Student: An arginine on one of the target's helices meets several residues of this nanobody at once. The target is an ABM domain-containing protein from Chloroflexota.

Target sequence: MYGTIARLRVKPGSTAKLSEELAKYPRLKIAGFVTTMLFRMDADADECYLVVAFKDKETYVANARDPKQDERYRRVRALLLADPEWHDGEIVWSERAVILPASFKVSSMG

Starting nanobody: QVQLVESGGGLVQAGGSLRLSCAASGIVDSIDWMGWYRQAPGKERELVAGIETGDGSTYYADSVKGRFTISRDNAKNTVYLQMNSLKPEDTAVYYCAATLSGQLYHLYWGQGTQVTVSS

Predicted starting complex, target first:
Amino acid sequence: MYGTIARLRVKPGSTAKLSEELAKYPRLKIAGFVTTMLFRMDADADECYLVVAFKDKETYVANARDPKQDERYRRVRALLLADPEWHDGEIVWSERAVILPASFKVSSMG
Amino acid sequence: QVQLVESGGGLVQAGGSLRLSCAASGIVDSIDWMGWYRQAPGKERELVAGIETGDGSTYYADSVKGRFTISRDNAKNTVYLQMNSLKPEDTAVYYCAATLSGQLYHLYWGQGTQVTVSS
């Protein structure tokens, strides 16, 4: 997996709008897209960190070079005080917790 | 911070040639890829050609393969697009773009240069 951790300096009061723009991404069915997360930092509510993950570097790069992605980025950029500080890298380990079903049942009890 | 300035656009007859240049300035040592895009009236911008600064690997859109050649002068941080056998459908604004190593999500763009191919 491959992705980025980006520091975002958000315009005061714009974190909700930023979340709304980012929430559109899963519905775009971008090739190789895995997940994104937006952190609002405890020490400064106008400082956010964006995590984006793709299946591999090839799909990450293909999306980054797509003019449609640049259009989406411009809407995000309009909510920021400065350019993001991007930190691209290989994701060398990732795990998702397994959540037991709320209706878990021991079938041997019949 | 990277600034990109395109030059070399103009009016040319079909079958003719043009050479576009894109000069990069600013934090140029981190550039890992440069590319040429074009946008014709009423159409979406498309990637035409690209070059990796590391190994020199190139990409071409099918519509320009064999007619266009991308090259880079590393010493001058300049990328070129040699456009031969031009057709009226090549008419567009041509944009240079670059990415920085470790920051691939931020495309830096030039202002564009007009290429017009008359029949």

What surrounds that arginine?

Tutor: It is Arg65, in a helical stretch of the target that includes Tyr60 and Asp70, beside a strand carrying Trp86 and Asp88. The binder's CDR3 contacts both regions. All structures and outcomes here are computed predictions, not laboratory measurements. Numbering runs sequentially along each chain, without an antibody scheme. Each candidate is compared with the reference, the best design so far.

Student: The first candidate has L104T and Y105F in CDR3. Binder Leu104 rests on target Tyr60 and hydrogen-bonds through its backbone to Asp88. Tyr105 lies against target Tyr60, Ala64 and Trp86 and hydrogen-bonds to Asn63. What is the impact on binding?

Tutor: Negligible, the prediction says, so the reference stays. Thr104 hydrogen-bonds to target Asp88, and Phe105 sits against Tyr60, Gln69 and Trp86. The bond to Asn63 seems dispensable.

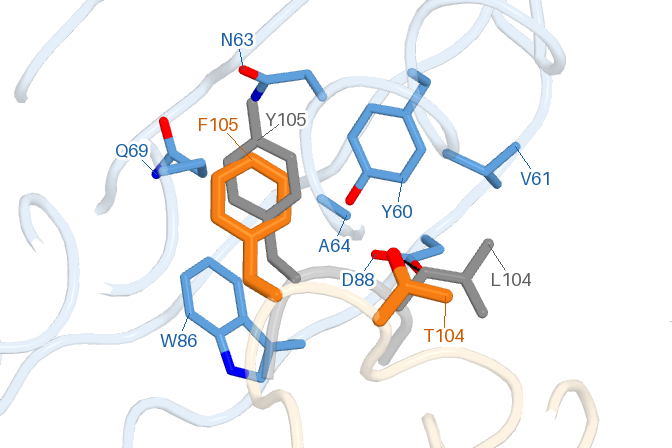
L104T and Y105F near target Tyr60, Trp86 and Asp88, with old side chains gray, new ones orange and target residues blue. Here and below, any dashes link polar atoms that lie close in one sampled model; some don't hold up in repeat predictions, and the text doesn't count them.

Student: Binder Gly102 shares a backbone-to-backbone hydrogen bond with target Asp88, and Tyr105 has the contacts just described. With G102A and Y105V, would the complex be more or less stable?

Tutor: Less stable, as modelled. Val105 keeps target Tyr60 and Trp86, but Ala102 only grazes Trp86, and both it and binder Gln103 lose their backbone bonds to Asp88. Losing the two together may outweigh new contacts with target Tyr73 and Asp70, though either substitution could be responsible.

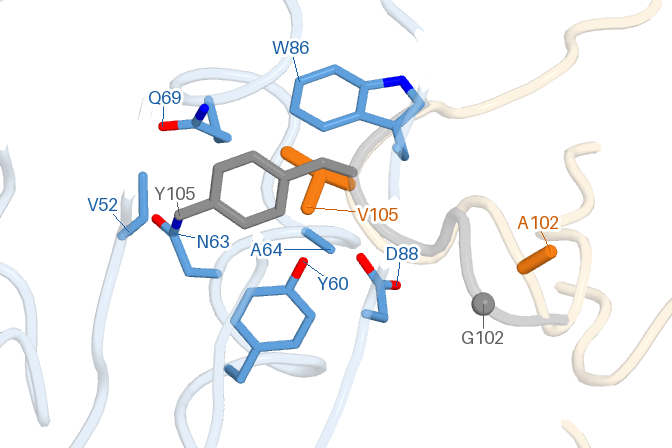
G102A and Y105V with target Tyr60, Trp86 and Asp88.

Student: Binder His106 leans on target Asp83, and Leu107 on Arg65. What do H106Y and L107F do to affinity?

Tutor: They sharply reduce predicted affinity. No reliable binding arrangement emerges, so there are no new contacts to read. Two larger rings side by side may crowd the loop.

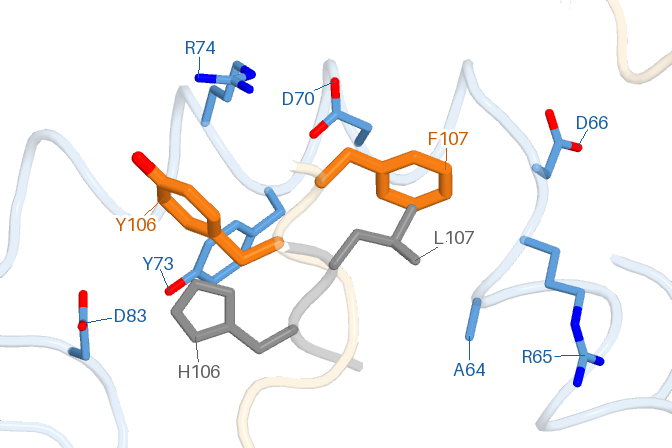
H106Y and L107F with target Arg65, Asp70, Tyr73 and Asp83.

Student: Next come S30R, at a CDR1 position with no steady target contact, and H106L, replacing the histidine on target Asp83. Does this candidate bind less well than the reference?

Tutor: No, it is predicted to bind about as well, and is not kept. Arg30 finds no lasting partner either. Leu106 settles against target Tyr73 and Trp86, plausibly a fair exchange for Asp83, since leucine suits aromatic surfaces.

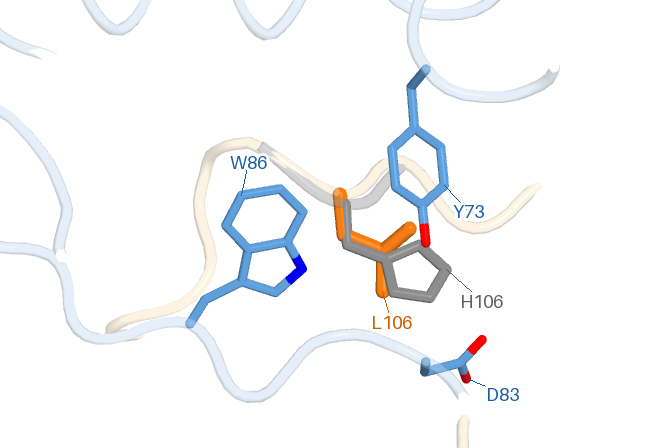
H106L with target Tyr73, Asp83 and Trp86.

Student: Glu52, in the binder's CDR2, forms a salt bridge with target Arg65. Does E52K compromise binding?

Tutor: Yes, the prediction is weaker binding. Lys52 makes no steady contact with the target. Reversing the charge removes the salt bridge, and the arginine probably repels the lysine.

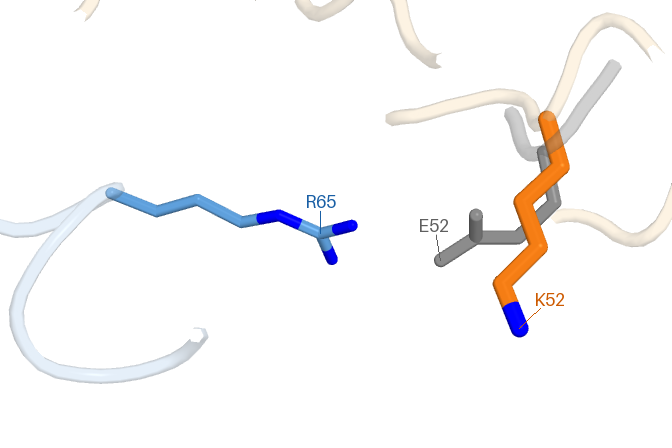
E52K with target Arg65.

Student: Trp33, in the binder's CDR1, lies against that same arginine. How would you describe the impact of W33D?

Tutor: Strongly negative, most likely, and the modelled binder no longer settles into a dependable position. Aspartate could in principle pair with target Arg65, but that apparently cannot replace a broad aromatic face.

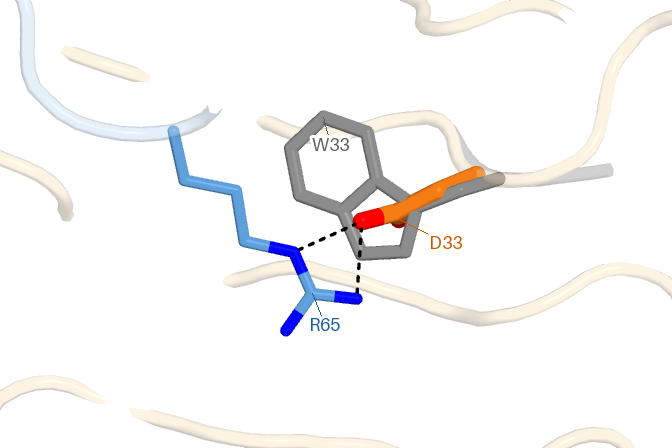
W33D with target Arg65.

Student: Suppose Y105H and L107Q go in, replacing the tyrosine among target Tyr60, Ala64 and Trp86 and the leucine on Arg65. Is the complex more or less stable?

Tutor: Less stable, by prediction, with the binder's placement uncertain. Giving up leucine's nonpolar surface may matter, but no contacts are available to explain the result or separate the substitutions.

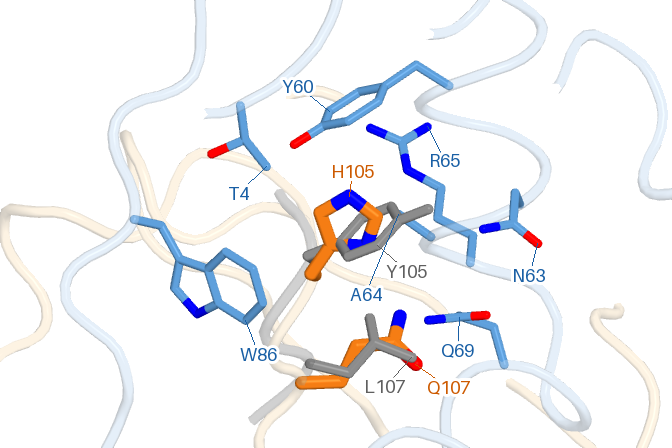
Y105H and L107Q with target Tyr60, Ala64, Arg65 and Trp86.

Student: Binder Gly102 and Leu104 both bond through their backbones to target Asp88, and the leucine touches Tyr60. What do G102S and L104H do to affinity?

Tutor: They leave predicted affinity about where it is, and the reference stands. Both backbone bonds survive, while His104 touches target Tyr60 and Val61 and adds a hydrogen bond to Asp88. Binder Gln103 loses its own bond to Asp88, so gains and losses may cancel.

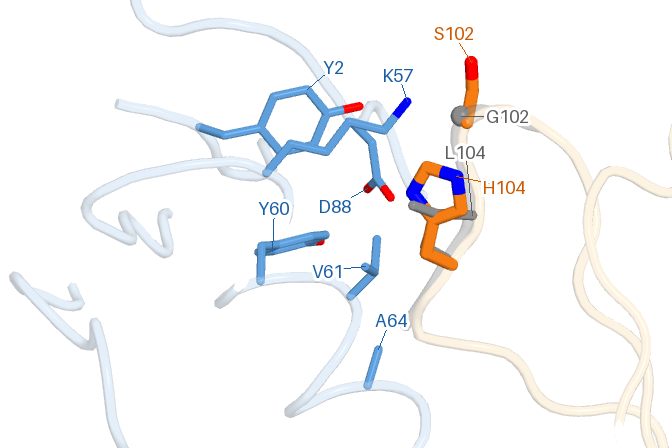
G102S and L104H with target Tyr60, Val61 and Asp88.

Student: E52L replaces the salt-bridge partner of target Arg65, and L104P the leucine contacting Tyr60 and Asp88. Does this candidate bind less well?

Tutor: Yes, far less well in the prediction, which offers no trustworthy complex. Leucine cannot form a salt bridge, and proline restricts the backbone and lacks an amide hydrogen to donate. Either could contribute.

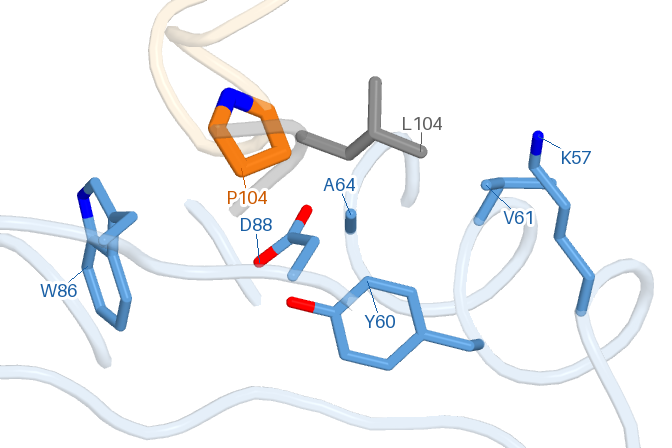
L104P with target Tyr60, Val61 and Asp88.

Student: Back to binder Trp33, lying against target Arg65. Does W33K compromise binding?

Tutor: Yes, severely, according to the prediction, and the docking becomes unreliable. Lysine brings a like charge toward the arginine. Since aspartate also fares badly, though, the missing ring is the likelier common cause.

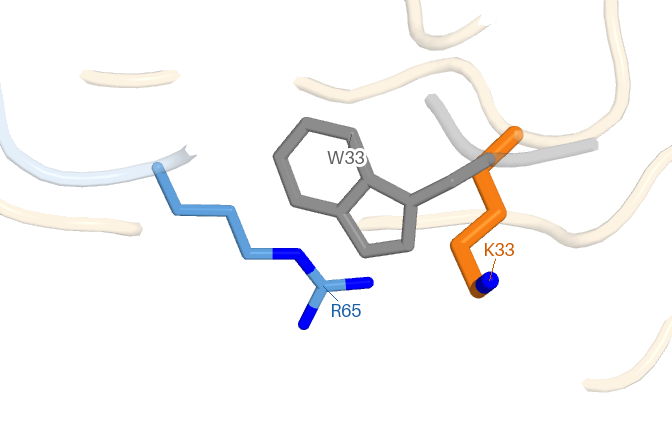
W33K with target Arg65.

Student: What is the impact of Y105N alone, removing the ring that contacts target Tyr60, Asn63, Ala64 and Trp86?

Tutor: Negligible, most likely, so the reference is unchanged. Asn105 still touches target Tyr60 and Trp86 in the model, and binder Leu104 gains a contact with Asp88. Position 105 apparently needs no large aromatic side chain.

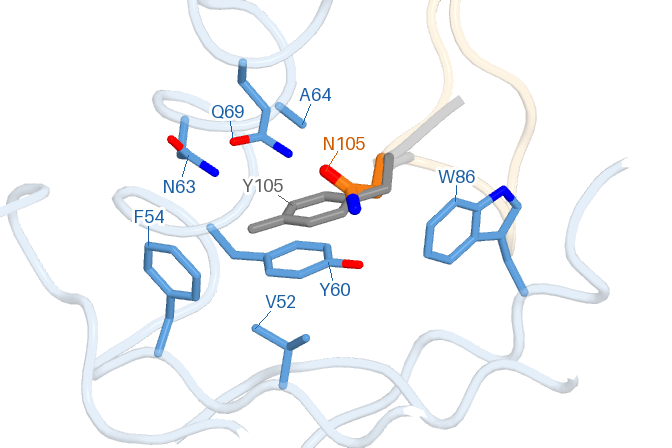
Y105N with target Tyr60, Asn63, Ala64 and Trp86.

Student: Y105A replaces that same tyrosine, and H106Q replaces the histidine on target Asp83. Would the complex be more or less stable?

Tutor: Much more stable, as computed, and this becomes the reference. Ala105 touches only target Trp86. Gln106 lies against both Asp83 and Trp86 and hydrogen-bonds to each, while binder Leu107 now rests on target Asp70. Glutamine's amide can both donate and accept hydrogen bonds, and the small alanine may let it settle, but neither substitution is tested alone.

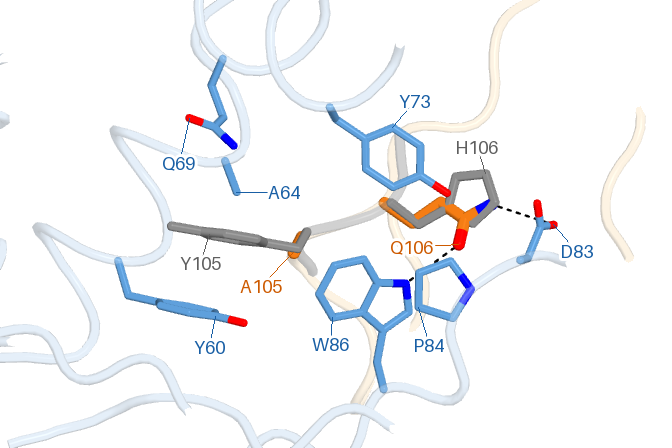
Y105A and H106Q with target Tyr73, Asp83 and Trp86.

Student: In this reference, binder Trp33 still lies on target Arg65, with Leu107 on Asp70. What do W33Q and L107N do to affinity?

Tutor: They greatly reduce predicted affinity, leaving no convincing bound arrangement. That fits the earlier losses of the tryptophan, although the polar residue at 107 may share the blame.

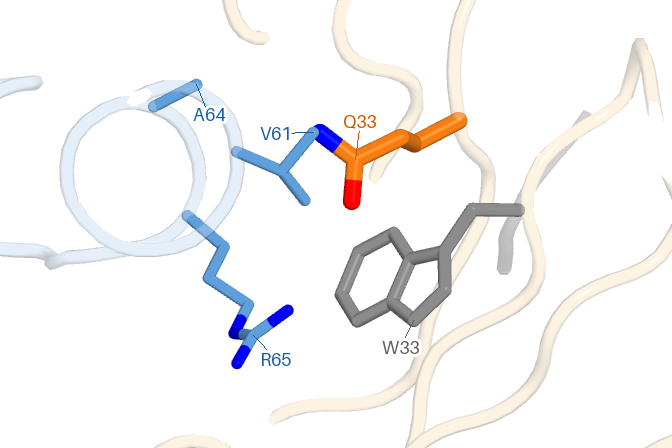
W33Q with target Val61, Ala64 and Arg65.

Student: Now A105I and Q106E, where the alanine touches target Trp86 and the glutamine bonds to Asp83 and Trp86. Does this candidate bind less well?

Tutor: Yes, it is expected to bind far less well. Ile105 contacts target Ala64, Gln69 and Trp86. Glu106 keeps a hydrogen bond to Trp86 and touches Tyr73, but puts a negative charge near Asp83. Repulsion in place of a hydrogen bond is a plausible cause, and the branched isoleucine may contribute.

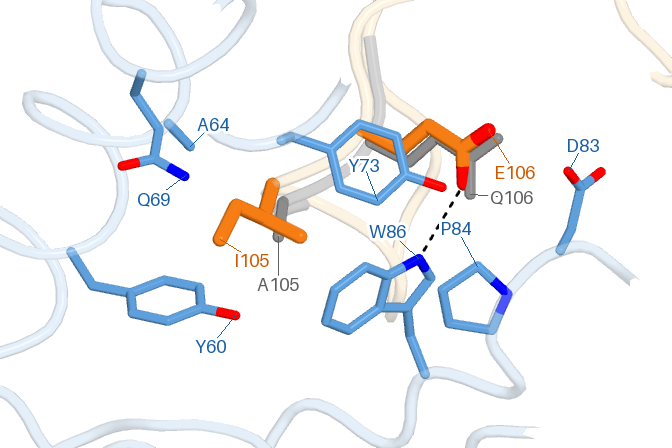
A105I and Q106E with target Ala64, Tyr73, Asp83 and Trp86.

Student: Binder Thr99 has no steady target contact, and Leu104 now makes just its backbone bond to target Asp88. Do T99Q and L104Y compromise binding?

Tutor: No, they are a predicted improvement and join the reference. Gln99 hydrogen-bonds to target Arg65 and the backbone of Val61. Tyr104 keeps the Asp88 bond, spreads across Tyr2, Lys57, Tyr60 and Val61, and hydrogen-bonds to Lys57. Binder Arg45 loses target Pro67 and Leu107 loses Asp70, but the longer reach of the two new side chains seems to more than compensate.

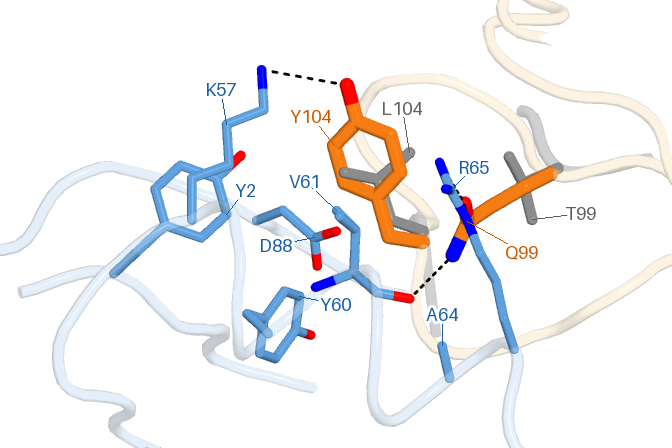
T99Q and L104Y with target Lys57, Tyr60, Val61 and Arg65.

Student: Binder Gly102 still has its backbone bond to target Asp88, while Leu107 only brushes Ala64 and Arg65. What is the impact of G102P with L107N?

Tutor: Strongly negative, most likely, with no dependable model of the complex. Proline may force an unsuitable bend in CDR3. However, every candidate replacing Leu107 has fared worse, so that position is also suspect.

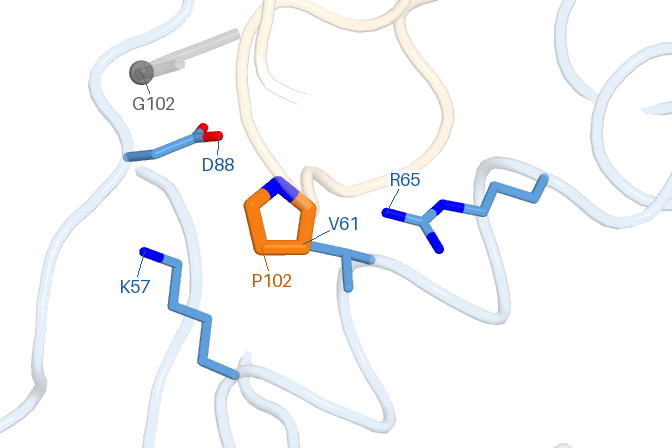
G102P, with the variant laid onto the earlier design's pose, near target Val61, Arg65 and Asp88.

Student: W33V replaces the tryptophan on target Arg65, and Y104N the tyrosine spanning Tyr2, Lys57, Tyr60 and Val61. More or less stable?

Tutor: Much less stable, the prediction says, and where the binder sits is unclear. Two large aromatic surfaces vanish together. The other candidates lacking Trp33 suggest that its loss could be enough.

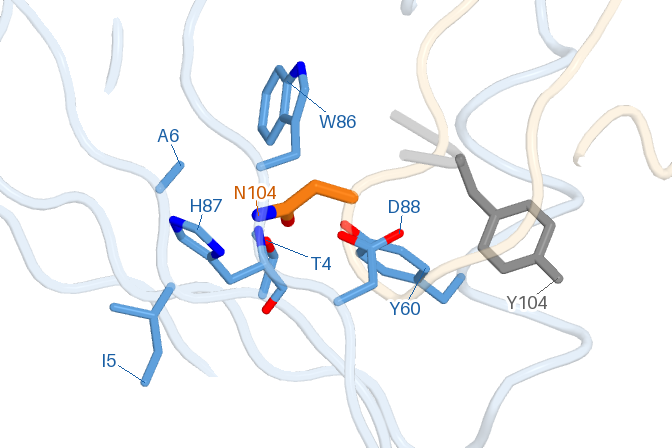
Y104N, with the variant laid onto the earlier design's pose, near target Tyr60, Trp86 and Asp88.

Student: What does G102R alone do to affinity, given the glycine's backbone bond to target Asp88?

Tutor: It raises predicted affinity and is carried forward. Arg102 loses that bond and only skims target Trp86, His87 and Asp88. Binder Gln106 gains a hydrogen bond to target Tyr73, while Tyr104 loses Tyr2. A positive charge near Asp88 might help, but no salt bridge appears, and the contacts do not clearly explain the gain.

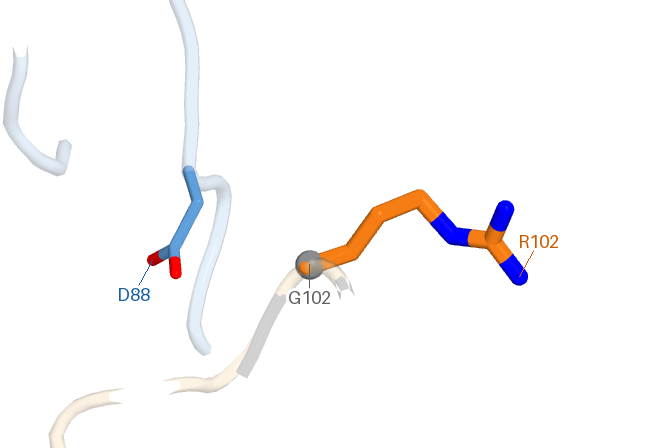
G102R with target Asp88.

Student: Which design comes out best overall?

Tutor: That last one, carrying T99Q, G102R, L104Y, Y105A and H106Q. It is predicted to bind far better than the starting nanobody, with a confidently modelled interface.

Final sequence: QVQLVESGGGLVQAGGSLRLSCAASGIVDSIDWMGWYRQAPGKERELVAGIETGDGSTYYADSVKGRFTISRDNAKNTVYLQMNSLKPEDTAVYYCAAQLSRQYAQLYWGQGTQVTVSS

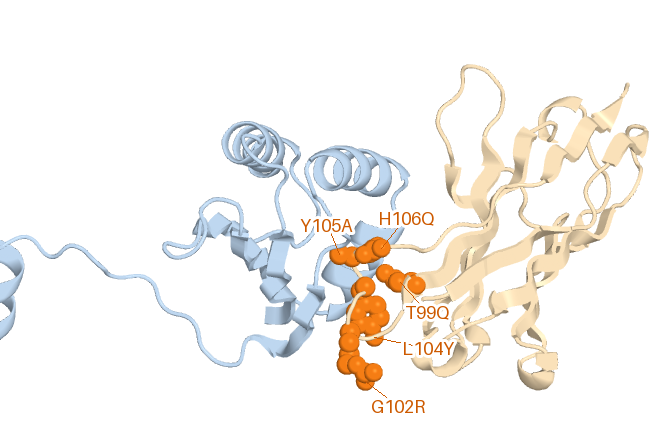
The whole final complex, with the target pale blue, the binder pale orange and side chains that differ from the start as orange spheres.

Student: What does this target want from a binder?

Tutor: The predictions favor surrounding target Arg65 with the binder's aromatic Trp33, acidic Glu52 and hydrogen-bonding Gln99. In CDR3, they favor backbone bonds from positions 103 and 104 to target Asp88, with a tyrosine at 104 covering Lys57, Tyr60 and Val61. They also favor a small residue at 105 paired with a neutral amide at 106 that bonds to target Tyr73, Asp83 and Trp86, and arginine at 102 for less certain reasons. Binder Tyr37, Glu44 and Trp109 add framework contacts with target Arg65, Lys68 and Asp70 respectively, though none is varied here.

The clearest things to avoid are replacing Trp33 and putting a positive charge at 52. On evidence from paired substitutions only, the predictions also disfavor an acid at 106 beside target Asp83, proline at 102 or 104, and replacing Leu107 with an aromatic or polar residue.